Mutations in an antibody Fv against RcnR

The target was the transcriptional repressor RcnR from Enterobacteriaceae.

Target sequence: MSHTIRDKQKLKARASKIQGQVVALKKMLDEPHECAAVLQQIAAIRGAVNGLMREVIKRSSDGTHRSPGG

Starting Fv, numbered sequentially along each chain: VH: QVQLQQSGPRLVRPSQTLSLTCAISGDSVSSSTYYWSWIRQSPSRGLEWLGRTLAGESDINDYAVSVKSRITVNPDTSRNQFTLQLNSVTPEDTALYYCARAMPNKLTGGDTIDYWGQGTLVTVSS VL: QSALTQPASVSGSPGQSITISCTGTSSDGDFSDAVSWYQQHPDKAPKVLLYEVSKRPSGVSSRFSGSKSGNTASLTISGLQAEDQADYHCSSDAGDEPLVFGGGTKLTVL

In silico complex, binder last:
Amino acid sequence: MSHTIRDKQKLKARASKIQGQVVALKKMLDEPHECAAVLQQIAAIRGAVNGLMREVIKRSSDGTHRSPGG
Amino acid sequence: QVQLQQSGPRLVRPSQTLSLTCAISGDSVSSSTYYWSWIRQSPSRGLEWLGRTLAGESDINDYAVSVKSRITVNPDTSRNQFTLQLNSVTPEDTALYYCARAMPNKLTGGDTIDYWGQGTLVTVSS
Amino acid sequence: QSALTQPASVSGSPGQSITISCTGTSSDGDFSDAVSWYQQHPDKAPKVLLYEVSKRPSGVSSRFSGSKSGNTASLTISGLQAEDQADYHCSSDAGDEPLVFGGGTKLTVL
């Protein structure tokens, strides 16, 4: 399995946006906040991580296949 | 109030390094809740994000694809400032340069700029 | 090649409402709800007007409002005033970068 330079740039960009969401969570925790708002932010980050995982799987299926395990 | 004060030379010769400094008052460059960013503006390309830094035990930097081979952004916690270095400049790098504080969007992780420096017009010419 | 397209200019008369559009392209990335708008007067740094499509920072007039439908965000200025004459820039996290700007729109108040 290999990724093109453009594919790698796209995946890194998504990872950097997840980083930004974590920075925003830290800011939220420094301020008065409700538990529900913090949990909603954590759920948003989990959704973004899931989205990144799906992009990795999609680009692997489009380019080459690799057997699990090994 | 947060204020960003820029300094650096306004004329740079082709092939040299453009270096600018942004001094911060009213906040800390080492806060882990904001990115410290550089943006430039030219008539031909408009506003153009160049890069950002998040200071920490190991700094985290993100750079625009168009300049990533030539750019460095460094925080300096002892002086409460951050710098831009852009290597191997050409006349296409002539622009008005801004330092900025970026607040990441909690839903998408993208940036909003809430404070801008005053701007430094840098001319790249022989 | 901006991922965000704005009209080059718009004009209006005092008291009218005007709308400036910002349209993302699917070929360069996702157009998200992280849309911001900046006002820039001549020889001045930009100033944030709106973030997250429609949120106003403290001190920004309620005459500035924002919306987004599909791939197009809009800035609306109601009760147009002479001091609204400026350049307006949209931004988003489209493409491979956390911050991408539109080409800018020059607003003329007639």

All structures and binding outcomes here were computed predictions, and none was measured in an experiment.

The first mutant carried heavy-chain Y35V, in CDR-H1. The tyrosine had hydrogen-bonded to target Q19 and rested against Q19, G20 and V23. The mutation was predicted to weaken binding, and the starting design remained the parent. The mutant could not be placed reliably on the target, but valine has neither the reach nor the hydroxyl that those contacts probably required.

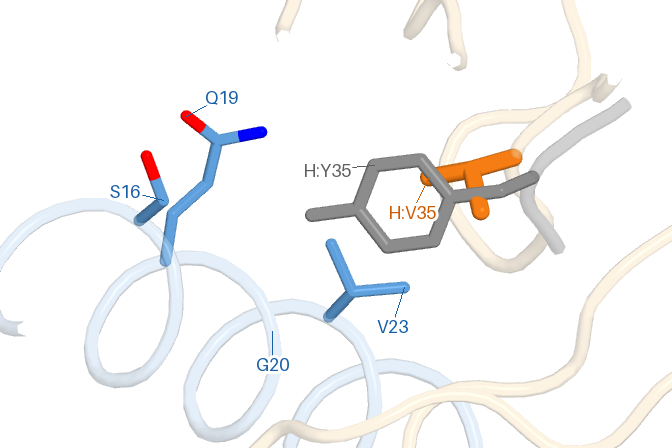
Heavy-chain Y35V, with the old side chain in gray, the new one in orange, and target S16, Q19, G20 and V23 in blue. The close-ups each come from a single predicted structure, whose polar contacts are dashed; only those that persist from model to model count as bonds in the text.

Heavy-chain T33S removed a methyl group from a CDR-H1 residue that lay against target K26 and K27. Predicted binding was about the same, and the parent was kept. Serine still touched K27 and hydrogen-bonded to target D30, but it left K26, as did heavy-chain S32. The gain and the losses may have cancelled.

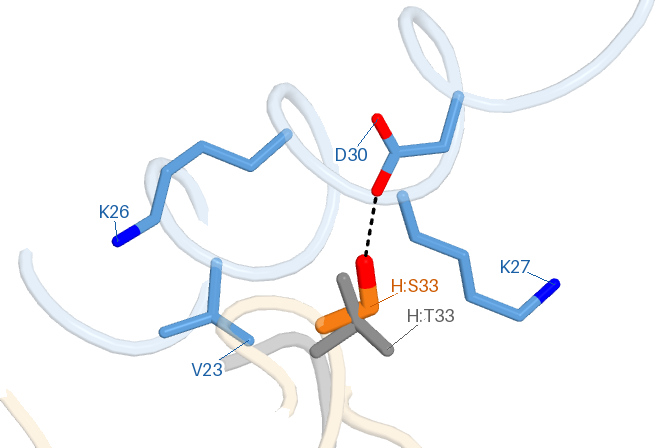
Heavy-chain T33S with target V23, K26, K27 and D30.

Heavy-chain Y35N put a small amide in place of the ring that met target Q19, G20 and V23. This mutant was a far poorer predicted binder and was dropped. Its modelled complex was too uncertain to interpret. Asparagine can form hydrogen bonds, so that ability alone apparently could not replace the tyrosine's length and flat surface.

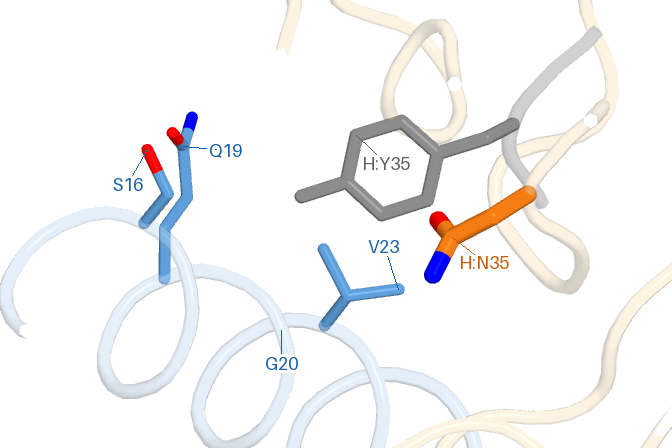
Heavy-chain Y35N with target S16, Q19, G20 and V23.

Light-chain P98L changed a CDR-L3 proline that had no consistent contact with the target. It was predicted to strengthen binding, and this mutant became the parent. Leucine settled against target S16 and K17, and light-chain D93 exchanged its backbone hydrogen bond to K17 for a salt bridge. These gains seemed to outweigh the loss of a hydrogen bond from heavy-chain S32 to target K26 and of the contact between heavy-chain L54 and target V23.

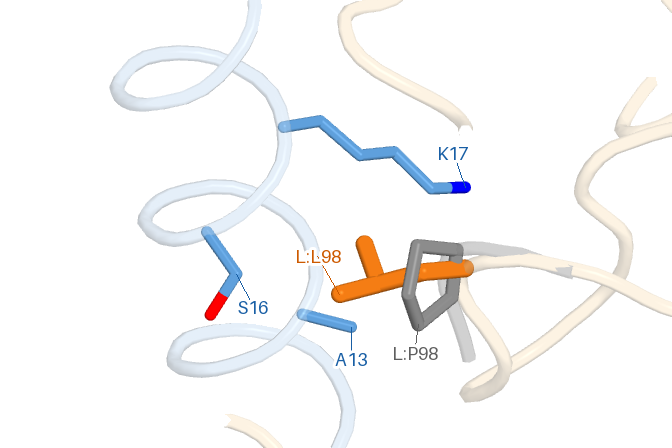
Light-chain P98L with target A13, S16 and K17.

Light-chain G29V added a branched side chain at a CDR-L1 position that did not steadily engage the target. Predicted binding hardly moved, and the glycine was retained. Valine found no lasting partner either, which probably explained the indifference, although heavy-chain S32 regained its hydrogen bond to target K26.

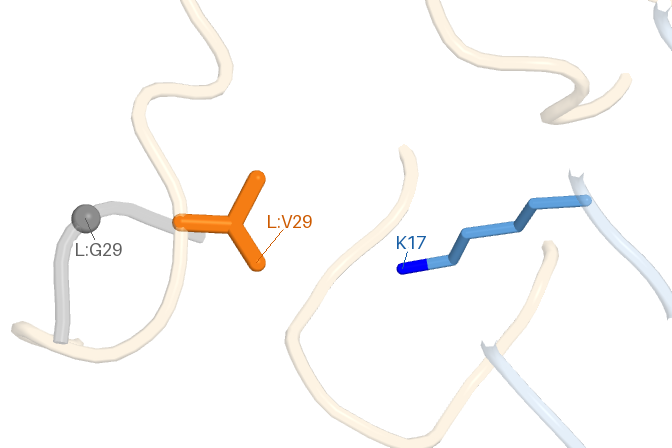
Light-chain G29V with target K17.

Heavy-chain G109N replaced a CDR-H3 glycine that only grazed target K17, G20 and Q21. The mutation was predicted to weaken binding sharply and was not kept. No dependable binding arrangement emerged. The glycine may have sat so close to the target helix that there was no room for a side chain.

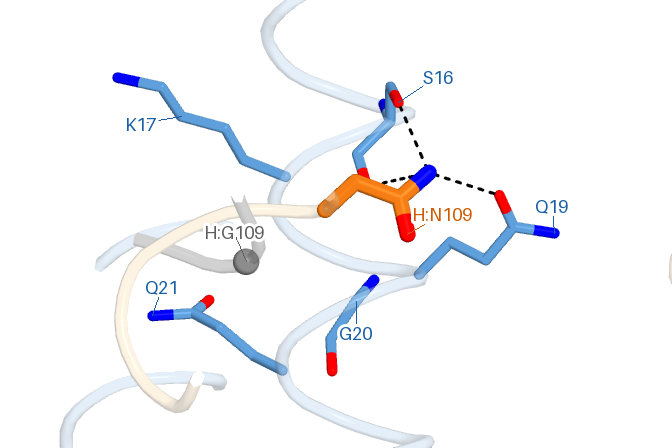
Heavy-chain G109N with target S16, K17, Q19, G20 and Q21.

Light-chain D96S removed the charge from a CDR-L3 residue that leaned on target K10. The mutant roughly matched the parent in predicted binding and was set aside. Serine touched target Q9 instead, and heavy-chain Y35 gained close contact with target Q19. The aspartate made no salt bridge in this parent, so its charge was probably contributing little.

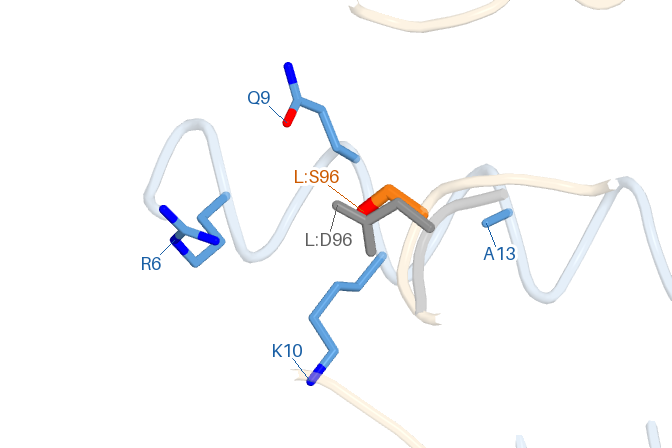
Light-chain D96S with target R6, Q9, K10 and A13.

Light-chain D93R reversed the charge of the CDR-L3 residue that lay against target K17 and formed a salt bridge with it. The result was a poorer predicted binder, so D93 stayed. Arginine hydrogen-bonded to the backbone of target A13, but the salt bridge was gone and light-chain L98 lost touch with K17. A positive side chain likely suited the surroundings of this lysine less well than an acid.

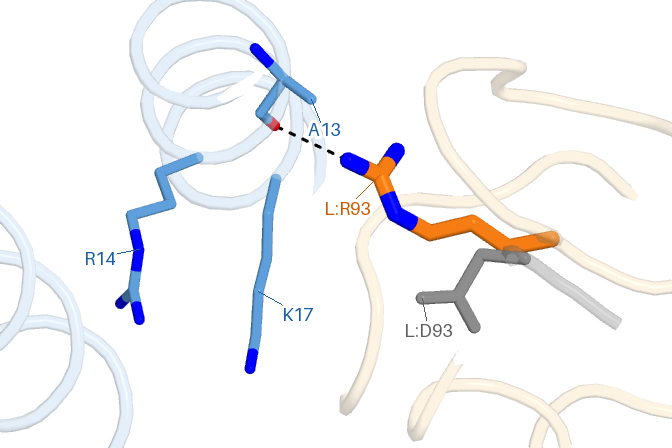
Light-chain D93R with target A13, R14 and K17.

Heavy-chain K106Y altered a CDR-H3 residue that contacted target M28 and Q41 and used its backbone to hydrogen-bond to Q21 and Q41. Predicted binding was essentially unchanged, and the parent stood. Tyrosine lay against target A24 and Q41, keeping the backbone bond to Q41 but not to Q21. Either long side chain could apparently cover this patch, and the shared backbone bond needed no particular charge.

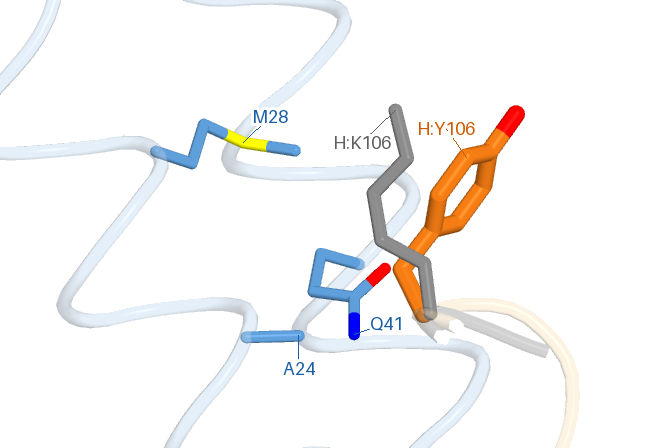
Heavy-chain K106Y with target A24, M28 and Q41.

Light-chain L98G removed the side chain that rested on target S16 and K17. It was predicted to weaken binding, and leucine was retained. Glycine made no steady contact. The salt bridge from light-chain D93 to target K17 also disappeared, as did the hydrogen bond from heavy-chain R52 to the target S16 backbone, suggesting that leucine supported the interactions around it.

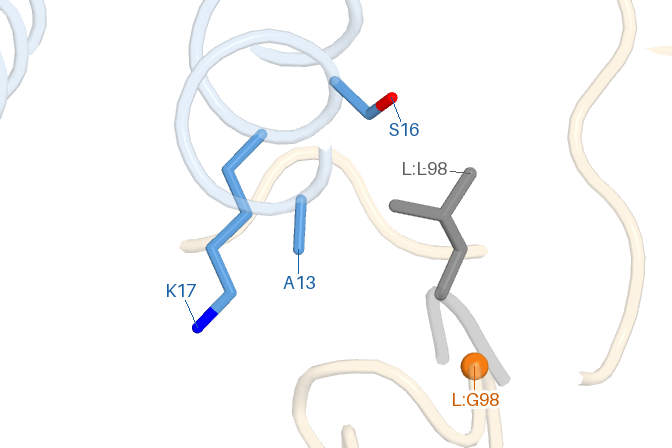
Light-chain L98G with target A13, S16 and K17.

Light-chain D96E lengthened the acidic side chain touching target K10. This left predicted binding about level, and the parent did not change. Glutamate touched K10 without forming a salt bridge. Together with the serine mutant, this suggested that the position tolerated different polar residues.

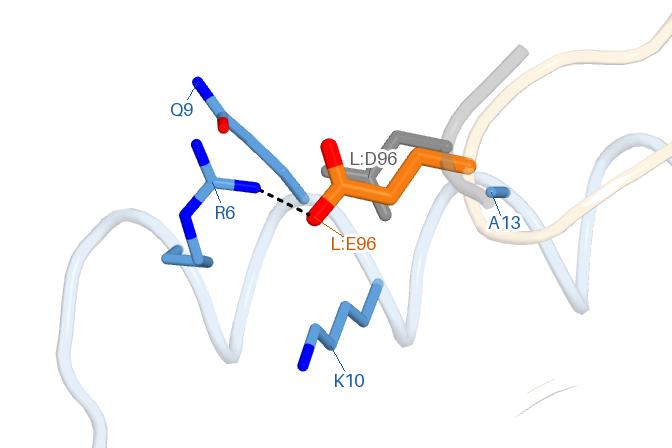
Light-chain D96E with target R6, Q9, K10 and A13.

Heavy-chain G109R placed a long, positive side chain where glycine had skimmed target K17, G20 and Q21. The mutant was a much poorer predicted binder and was discarded. Its position on the target was uncertain, so no contacts could be assigned. Since neutral asparagine had fared similarly, crowding or a distorted loop seemed a likelier cause than charge alone.

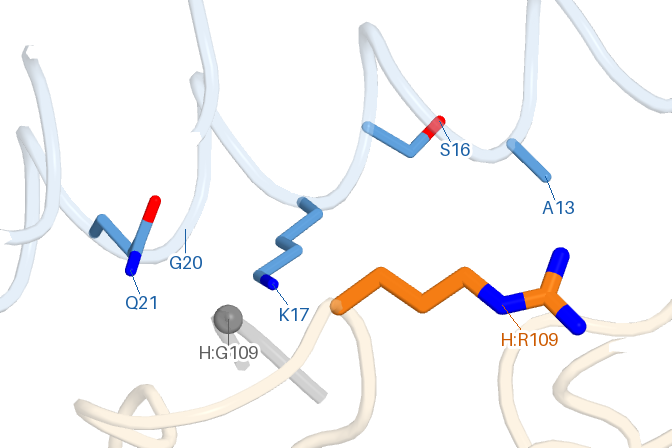
Heavy-chain G109R with target A13, S16, K17, G20 and Q21.

Heavy-chain Y35W enlarged the aromatic residue that, in this parent, hydrogen-bonded to target Q19 and covered G20 and V23. It was predicted to weaken binding and was not carried forward. Tryptophan touched only V23. Heavy-chain T33, R52 and P104 also lost their respective contacts with target K26, S16 and G20. The larger ring probably shifted the fit against the helix, and it lacked the tyrosine's hydroxyl for Q19.

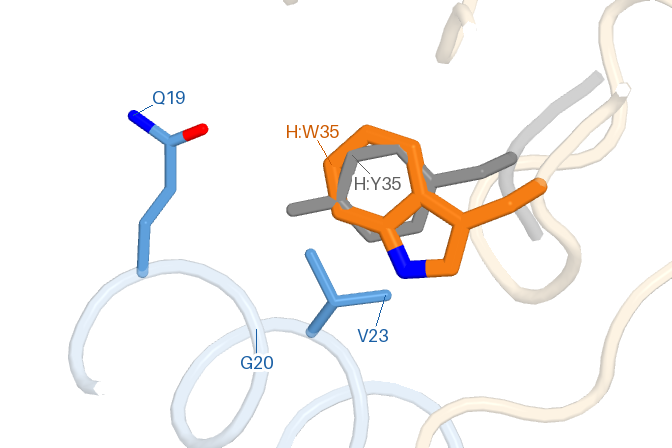
Heavy-chain Y35W with target Q19, G20 and V23.

Light-chain L98D swapped the leucine against target S16 and K17 for an acid of similar shape. This gave a poorer predicted binder, and leucine again stayed. Aspartate hydrogen-bonded to S16 but did not pair with K17. Heavy-chain R52 and D62 lost their bonds to target S16, and heavy-chain K68 came near the like-charged target K12. The site appeared to prefer nonpolar bulk to another polar partner for S16.

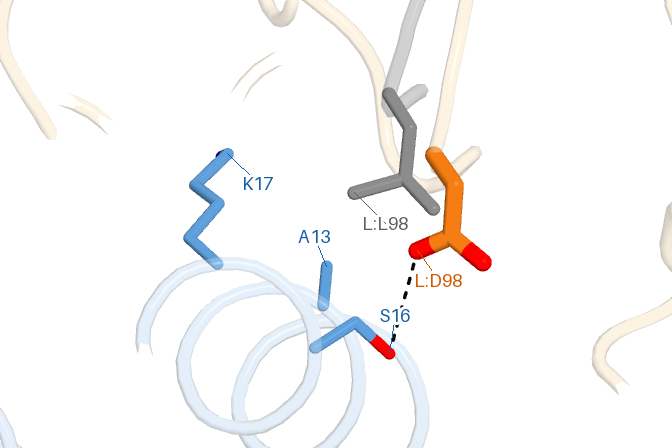
Light-chain L98D with target A13, S16 and K17.

Light-chain G95E introduced an acid at a CDR-L3 glycine that had only brushed target A13 and K17. The mutant was a better predicted binder and became the parent, with L98 still in place. Glutamate lay along target K10 and formed a salt bridge with it, while the backbone of light-chain A94 hydrogen-bonded to target K17. The new charge pair was the likely main benefit, though heavy-chain S32 and Y35 also regained contacts with target K26 and Q19.

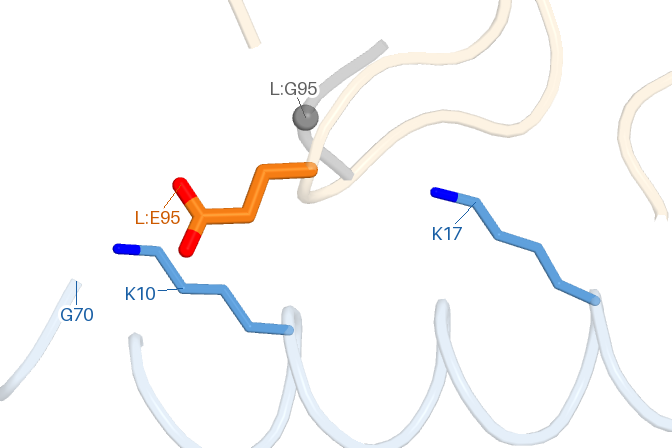
Light-chain G95E with target K10, K17 and G70.

Heavy-chain G109P put a rigid ring at the glycine lying lightly against target K17, G20 and Q21. It was predicted to weaken binding greatly and was dropped. Proline contacted K17, and heavy-chain L107 reached target Q40 and Q41, but heavy-chain K106 lost its backbone hydrogen bond to target Q21. With three very different replacements all faring badly, the loop seemed to need glycine's small size or backbone freedom.

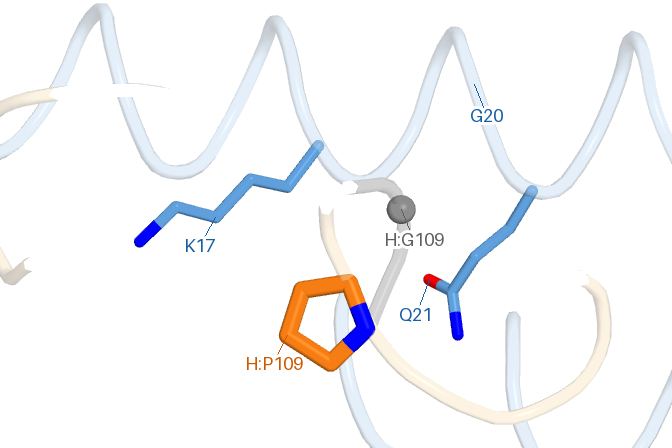
Heavy-chain G109P with target K17, G20 and Q21.

Heavy-chain Y34V shrank a CDR-H1 residue whose ring had rested on target K27. The mutation was predicted to strengthen binding and was kept. Valine itself made only glancing contact with target V23. However, heavy-chain M103 took up contact with target K27, and heavy-chain L54 closed onto target Q19 and V23 as heavy-chain I60 left Q19. The valine's own contacts did not explain the gain, but removing the ring may have let the neighbouring loops settle closer.

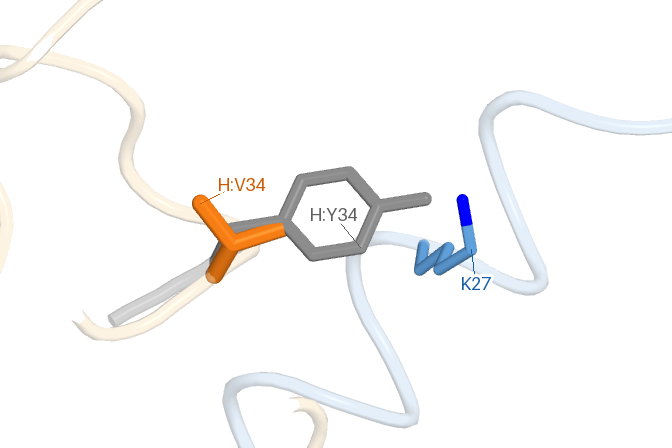
Heavy-chain Y34V with target K27.

The best design overall combined light-chain P98L and G95E with heavy-chain Y34V. It was a far better predicted binder than the starting Fv, and its interface was modelled with confidence.

Final Fv: VH: QVQLQQSGPRLVRPSQTLSLTCAISGDSVSSSTVYWSWIRQSPSRGLEWLGRTLAGESDINDYAVSVKSRITVNPDTSRNQFTLQLNSVTPEDTALYYCARAMPNKLTGGDTIDYWGQGTLVTVSS VL: QSALTQPASVSGSPGQSITISCTGTSSDGDFSDAVSWYQQHPDKAPKVLLYEVSKRPSGVSSRFSGSKSGNTASLTISGLQAEDQADYHCSSDAEDELLVFGGGTKLTVL

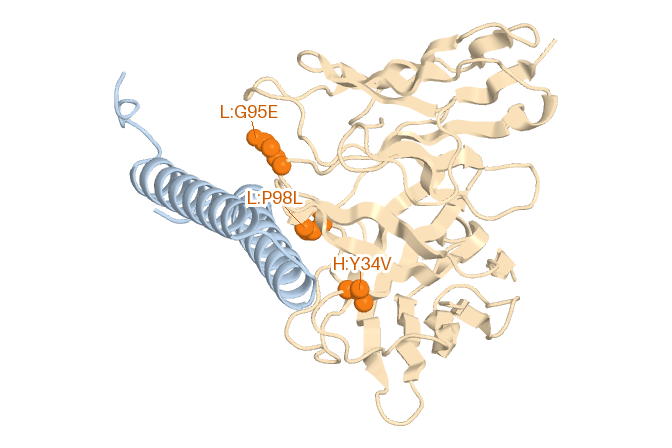
The whole final complex, with the target in pale blue, the binder in pale orange and the side chains that differ from the start as orange spheres.

Taken together, the predictions favored a close heavy-chain fit around target Q19, G20 and V23. Heavy-chain position 35 did best with tyrosine, which offered a ring to the helix and a hydrogen bond to Q19, and position 109 did best with glycine. Valine was preferred to tyrosine at heavy-chain position 34. In the final model, heavy-chain L54 and P104 added nonpolar contact, while the backbones of heavy-chain K106 and L107 bonded to target Q41 and Q21.

On the light-chain side, the predictions favored acids able to pair with the target's lysines, D93 with K17 and E95 with K10, along with a nonpolar L98 against target S16 and K17. Light-chain positions 29 and 96 and heavy-chain positions 33 and 106 tolerated the mutations tried, without benefit. The changes to avoid were replacing heavy-chain G109 or Y35, putting a positive charge at light-chain position 93, and removing or charging the side chain at light-chain position 98.